Student: How does the starting design, a 71-residue minibinder, sit on the tellurite resistance protein TerB from Glycomycetaceae?

Target: MASNQLIRDLVRAIALGDGAKMKELNNQLPDADRNDYVIHVAAMFAGVAGHVFEQDQSATAVREFVDKMSFAYRNANPPFKPLAMEAICRGLLGEDHLLDEVSAVDQLDMEILAIRLIVDQYPAVSAQLESYLNDAEVLAAEWQSEE

Starting binder: DDDDLDEAFERLRRRARRIKKIIKEEGNSPKVRVLKIFLIAELAILLRRNGKNRERIEELAREIREILNSD

Here is the predicted structure of the unmutated complex.
């Protein structure tokens, strides 16, 4: 699909913290592709967060990661939402009912922040960024033909 | 521990069946696709952690995809 490359480039810009590129590409993204964008961001988040939690999926590991995000984004506007981020991480790790309590907008926003932080602070992820982007694109396409 | 793995398998099956129920009751939505993605990601984490059970986890992955793709 022609929009897959645009979305992939947007997700790469998110991961690299390239705010100008994020704004430029977001302005080009058609409304009809917004759901695919949401899905690609979720897929990228799941991949990079999978690295973060690979060795420890406990509630303590989730809390420590959310605390790291709280510190990194302590001056963010709009403010970081630690309870939403915790629900998203726990939802990824098996407690999917917690995602019912997170709005679609909050989930997208928190996943974007998480991707940026993980790529910035986890060298194994940043060293293989294109591999994580490839995996996210494959995963996002898994159910693309369903309508 | 094998007991922990069996519990994870049953949790993953329940997640898949819950997603199917949501699709049947409320339709296929972007939120549902995200739930599917998170389920597959949890499977990938499990596979990376449990190399000695790779064949069982891959069979579960096929079972999960069948549940999600049914209908």

Tutor: Every structure and binding outcome here is predicted, not measured. The binder's second helix makes most of the contact, laying Ile37 and Phe38 against a nonpolar target surface that includes Ala43, Ala46, Leu92 and Leu139. Arginines from its first and third helices reach the target's Asp96, Asp100 and Glu142.

Student: What does serine in place of the binder's Ile37 do?

Tutor: It is predicted to weaken binding greatly, and no reliable pose emerges. Ile37 rests against the target's Ile39, Ala43 and Leu139, a greasy patch that small, polar serine probably cannot cover.

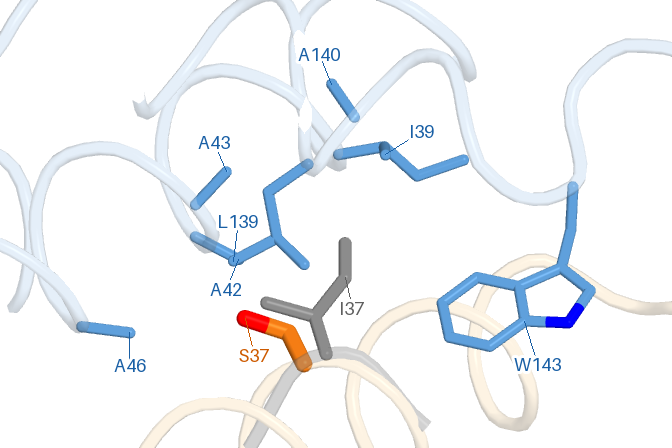
Serine (orange) replacing Ile37 (gray), overlaid on the earlier pose near target Ile39, Ala43 and Leu139 (blue). Throughout, dashed lines are the polar contacts of just the one model drawn; the description keeps to bonds found in a majority of the models.

Student: And alanine in place of Ile37, with aspartate in place of Ile45?

Tutor: That ranks far worse than the start, with no dependable placement. Alanine shortens the side chain facing the nonpolar patch, while aspartate puts a charge where Ile45 meets the target's Gly50 and Gln57. Either could be responsible.

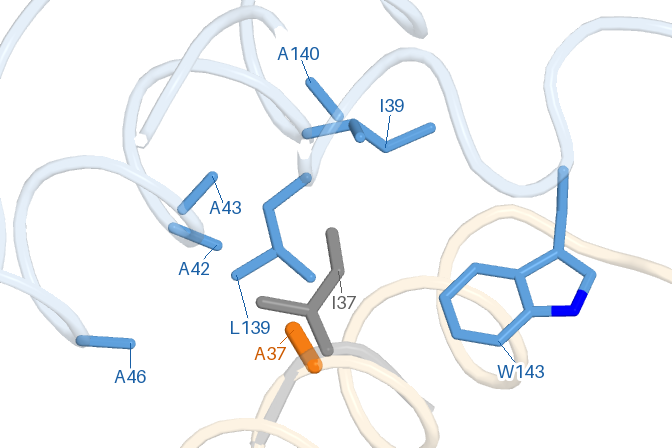
Alanine replacing Ile37, overlaid on the earlier pose near target Ile39, Ala43 and Leu139.

Student: What about glutamate in place of Ile37 and histidine in place of Arg49?

Tutor: The pair is predicted to bind far more weakly, and its pose is uncertain. Burying glutamate's charge among nonpolar residues should be costly, though Arg49's hydrogen bonds to the backbone of target Glu54 and Gln55 are also at stake.

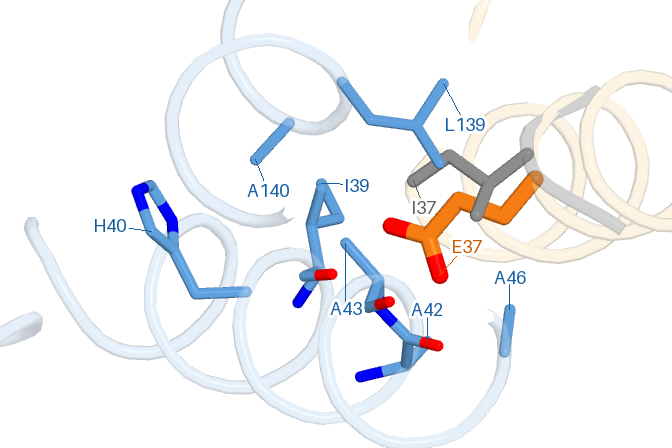
Glutamate replacing Ile37, overlaid on the earlier pose near target Ile39, Ala43 and Leu139.

Student: How does lysine in place of Glu42 fare, with histidine in place of Arg65?

Tutor: It ranks worse. Lys42 keeps the contact with target Leu93 and adds hydrogen bonds to its backbone and to Gln57. But His65 loses the salt bridge to target Glu142, and some first-helix packing disappears. The swaps' effects cannot be separated.

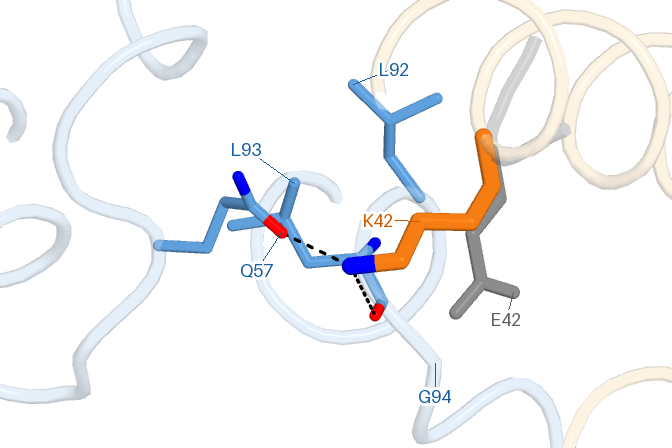
Lysine replacing Glu42, near target Gln57 and Leu93.

Student: Suppose we put isoleucine in place of Val34 and methionine in place of Lys36?

Tutor: This is predicted to bind more tightly and becomes the running best. The larger Ile34 reaches target Ile39 as well as Ala42. Met36 still lies against target Trp143, though Lys36's salt bridge to Glu146 is gone. Better nonpolar coverage may explain the pair's gain.

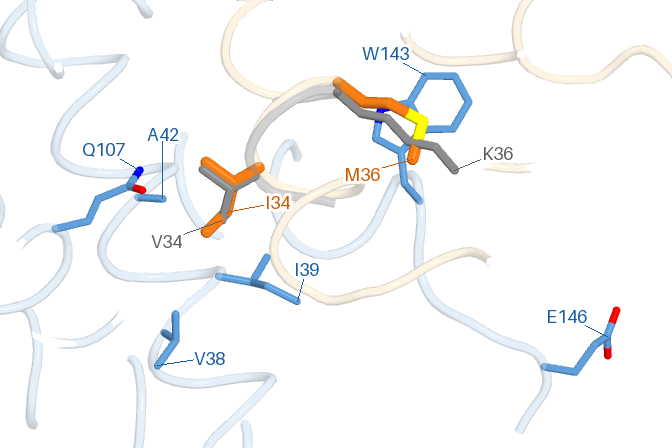
Isoleucine replacing Val34 and methionine replacing Lys36, near target Ile39, Ala42 and Trp143.

Student: On that design, what does arginine in place of Ile45 do?

Tutor: Predicted binding is about unchanged, so Ile45 stays. Arginine trades contact with target Gly50 and Gln57 for packing on Leu93 and a hydrogen bond to Leu92's backbone. The binder's Arg48 and Phe38 lose some contacts, perhaps offsetting that.

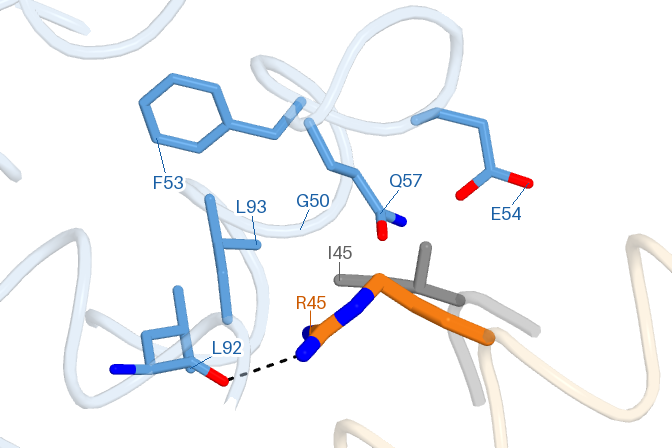
Arginine replacing Ile45, near target Gly50, Gln57, Leu92 and Leu93.

Student: And lysine in place of Leu35?

Tutor: That swap is predicted to strengthen binding and joins the running best. Leucine only grazes the target's Asp96 and Leu99. Lysine lies against both and forms a salt bridge with Asp100. A long carbon chain with a positive tip appears well suited to this partly greasy, partly acidic spot.

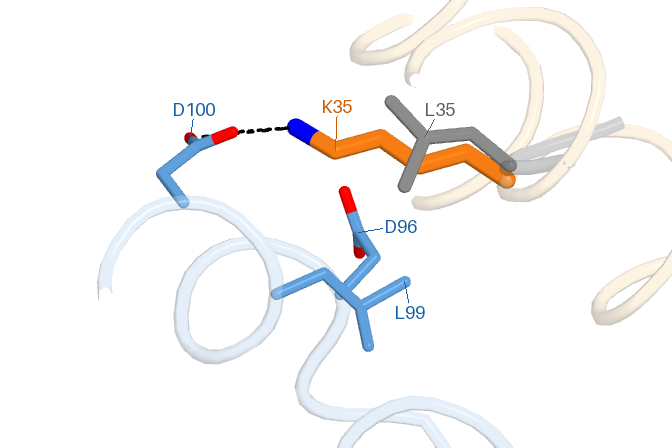
Lysine replacing Leu35, near target Asp96, Leu99 and Asp100.

Student: What happens with threonine in place of Phe38?

Tutor: The design ranks far worse. Phenylalanine's ring fills a pocket lined by the target's Ala42, Phe45, Ala46, Ile88, Gly91, Leu92 and Leu99. Threonine reaches only Leu92, presumably leaving much of that pocket empty.

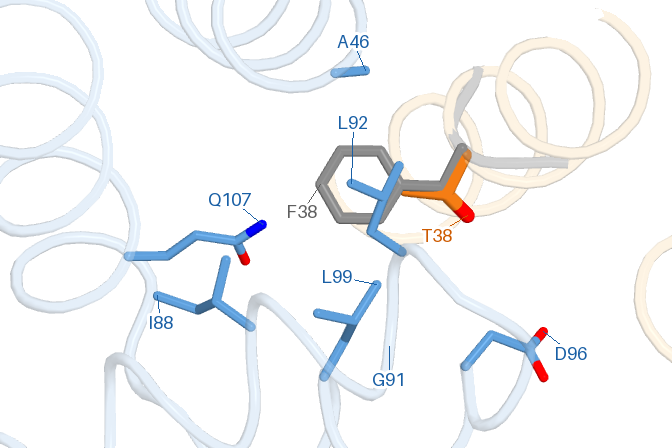
Threonine replacing Phe38, near target Ala46, Ile88, Leu92 and Leu99.

Student: How about glutamine in place of Arg33, with methionine in place of Ile40?

Tutor: Together they rank better, and both enter the running best. Gln33 keeps target Ile39 and lies against Trp143, whereas arginine bonds to that residue's backbone and touches Gln144. Met40 meets target Leu139 and Trp143, just as isoleucine does. A snugger fit around the tryptophan is plausible, but neither swap is isolated.

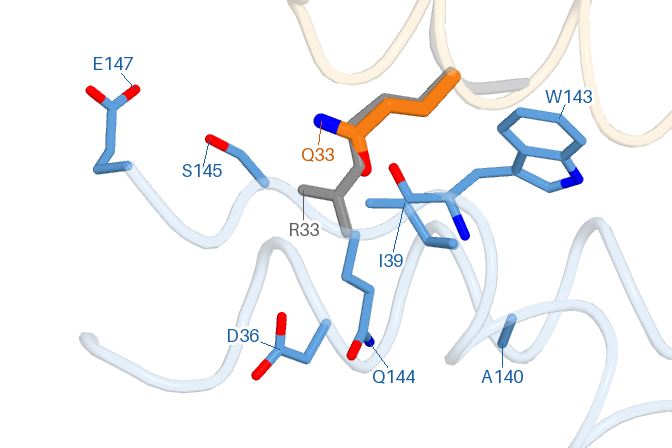
Glutamine replacing Arg33, near target Ile39, Trp143 and Gln144.

Student: What comes of tryptophan in place of Arg18 and leucine in place of Ile37?

Tutor: They are predicted to weaken binding. Trp18 finds no lasting contact, giving up arginine's salt bridge to target Asp96 and hydrogen bond to Gly94's backbone. The binder's Arg15 loses backbone bonds too. Leu37 keeps target Ala43 and Leu139 but exchanges Trp143 for Ala42. The lost polar contacts look the likelier cause, although leucine's shape may contribute.

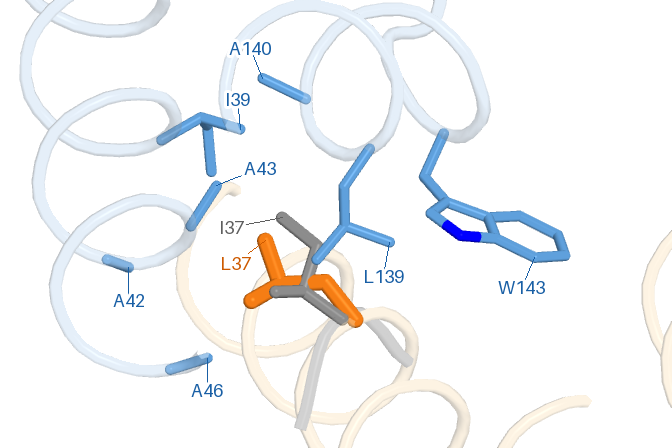
Leucine replacing Ile37, near target Ala42, Ala43, Leu139 and Trp143.

Student: And glutamate in place of Pro30?

Tutor: It ranks about level and is not kept. Proline touches the target's Asn35 and Ile39, while glutamate touches Asn35 and Val38 and hydrogen-bonds to Asn35. This end of the helix seems to accommodate either.

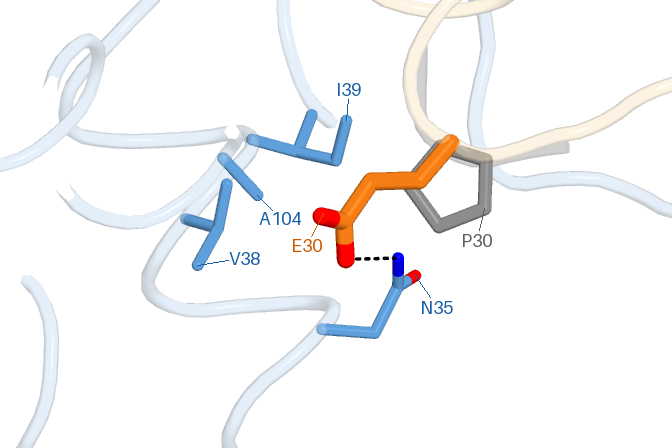
Glutamate replacing Pro30, near target Asn35, Val38 and Ile39.

Student: What about histidine in place of Glu42, with alanine in place of Arg49?

Tutor: Predicted binding hardly moves, so neither is kept. His42 settles against target Leu93, which glutamate only brushes in the running best. Ala49 gives up hydrogen bonds to target Gln57 and Glu54's backbone, and binder Arg15 loses its salt bridge to target Asp96. The changes may cancel, or each may matter little.

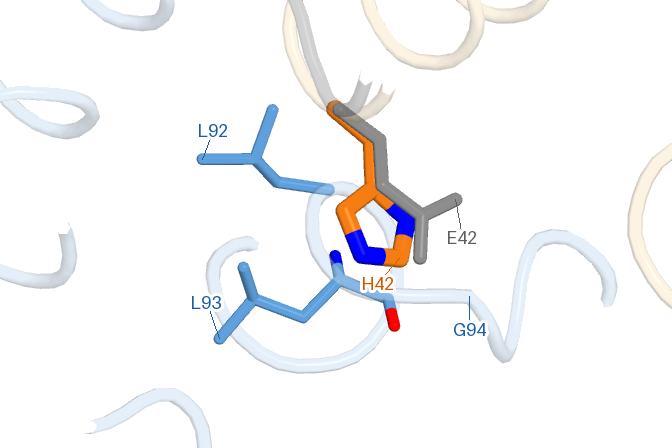
Histidine replacing Glu42, near target Leu92, Leu93 and Gly94.

Student: And arginine in place of Glu42, with alanine in place of Arg65?

Tutor: That ranks about the same, leaving the running best as it is. Arg42 lies along target Leu93 and bonds to its backbone, while Ala65 drops the salt bridge to target Glu142. That bridge therefore looks dispensable here, and losing it may not explain the earlier result with Lys42 and His65.

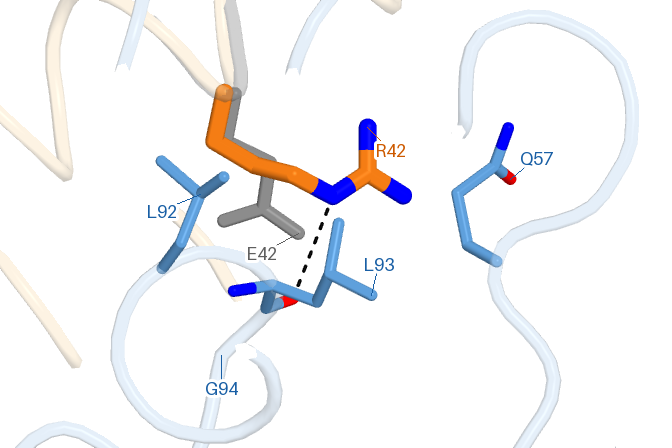
Arginine replacing Glu42, near target Leu92, Leu93 and Gly94.

Student: How does valine in place of Ile37 fare?

Tutor: It is predicted to bind about as tightly, and isoleucine stays. Valine keeps contact with the target's Ala43, Leu139 and Trp143. It is a carbon shorter but similarly branched and nonpolar, which apparently suffices where serine does not.

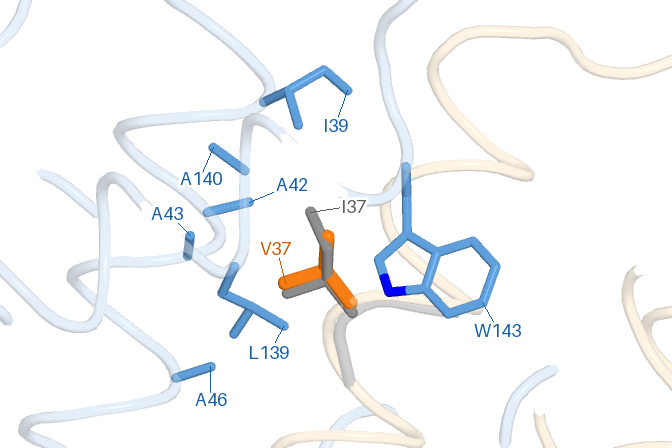
Valine replacing Ile37, near target Ala43, Leu139 and Trp143.

Student: What if a round puts lysine in place of Met36 and histidine in place of Glu42?

Tutor: The ranking is much the same, and neither carries forward. Lysine lies against target Trp143 as methionine does, suggesting that either long chain can cover the ring. His42 again meets target Leu93, while the binder's Arg15, Phe38 and Met40 lose some contact.

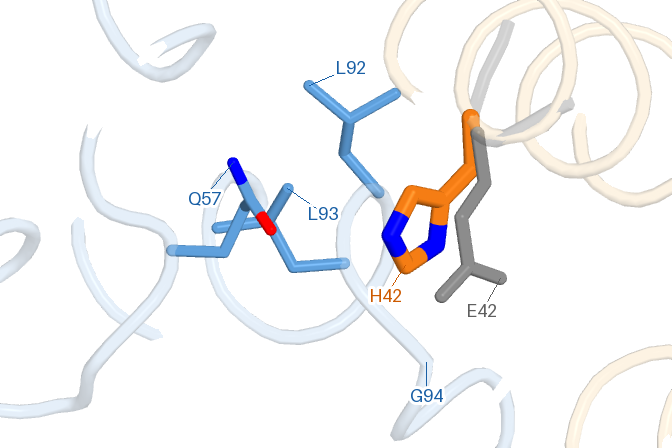
Histidine replacing Glu42, near target Gln57, Leu92 and Leu93.

Student: And serine in place of Asp1, with asparagine in place of Glu42?

Tutor: Predicted binding stays about level, so both are set aside. Neither residue at position 1 has a lasting contact with the target. Asn42 hydrogen-bonds to the backbone of target Leu92, but an extra bond need not help, since polar groups must shed water to form it.

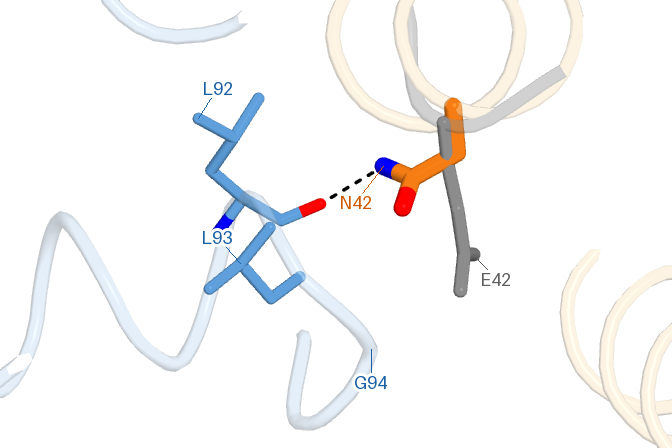
Asparagine replacing Glu42, near target Leu92, Leu93 and Gly94.

Student: What about serine in place of Lys31 and isoleucine in place of Lys35?

Tutor: That design is predicted to bind far more weakly. Lys31 hydrogen-bonds to target Gln107 and the backbone of Leu99 and Val102, whereas serine holds on to nothing. Ile35 still touches target Asp96 but loses Leu99 and the Asp100 salt bridge. Reach and positive charge probably matter here, though each lysine's share is unclear.

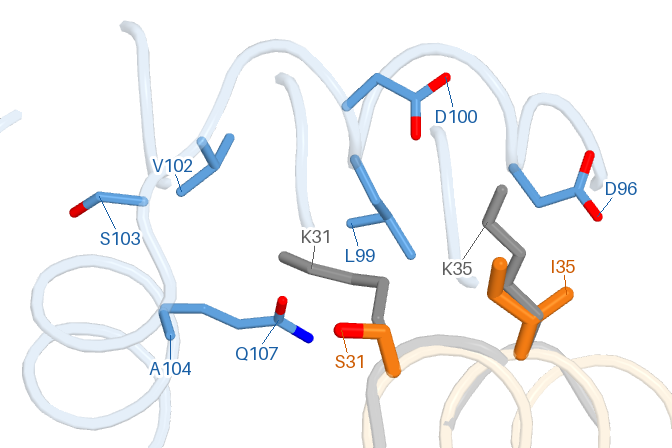
Serine replacing Lys31 and isoleucine replacing Lys35, near target Leu99, Asp100, Val102 and Gln107.

Student: And phenylalanine in place of Leu12, with histidine in place of Glu42?

Tutor: The pair ranks better and becomes the running best. His42 meets target Leu93, as it does in the rounds that come out level, and neither leucine nor phenylalanine at 12 steadily touches the target. Binder Arg15 loses its salt bridge to target Asp96. These contacts do not explain the gain. Phe12 might alter the binder's own packing, but that is conjecture.

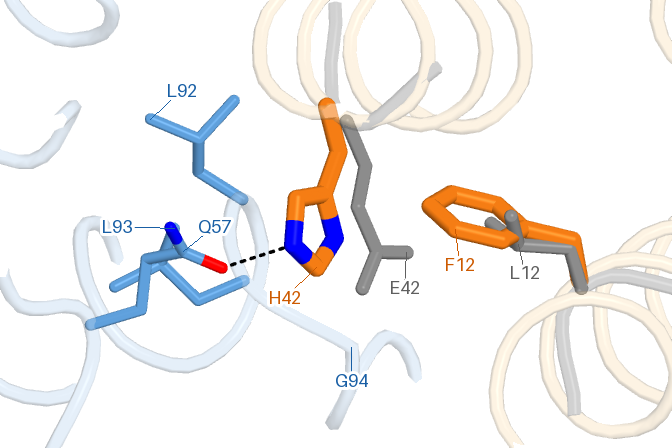
Histidine replacing Glu42 and phenylalanine replacing Leu12, with target Leu92, Leu93 and Gly94.

Student: Which design comes out best overall?

Tutor: That one, carrying Phe12, Gln33, Ile34, Lys35, Met36, Met40 and His42. It ranks far better than the start, and its interface is predicted with confidence.

Final binder: DDDDLDEAFERFRRRARRIKKIIKEEGNSPKVQIKMIFLMAHLAILLRRNGKNRERIEELAREIREILNSD

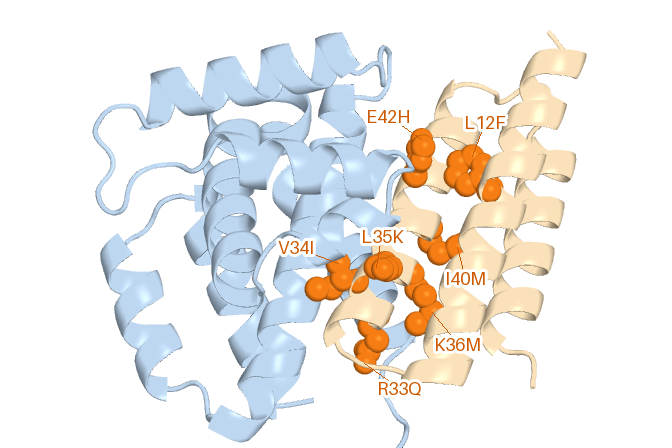
The final complex, with the target pale blue, the binder pale orange and side chains that differ from the start as orange spheres.

Student: So what does this target want from a binder?

Tutor: The predictions favor a helix with a nonpolar center. Binder position 38 wants a large hydrophobic side chain such as phenylalanine, filling the pocket by target Phe45, Ile88 and Leu92. Position 37 suits isoleucine or valine against target Ala43 and Leu139. Gln33, Ile34, Met36 and Met40 cover the area around target Ile39, Ala42 and Trp143, though their support comes from paired swaps.

Beside the target's Asp96 and Asp100, the predictions favor long, positive side chains, most clearly lysine at 35 and probably arginine at 18. Lysine at 31 may help, although it is not among the final design's contacts. Positions 30, 42 and 45 tolerate some variety.

They argue against small polar residues at 37 or 38, probably against a charge at 37, and against removing both lysines at 31 and 35. Extra hydrogen bonds around the rim do not reliably improve predicted binding, so keep the center filled first.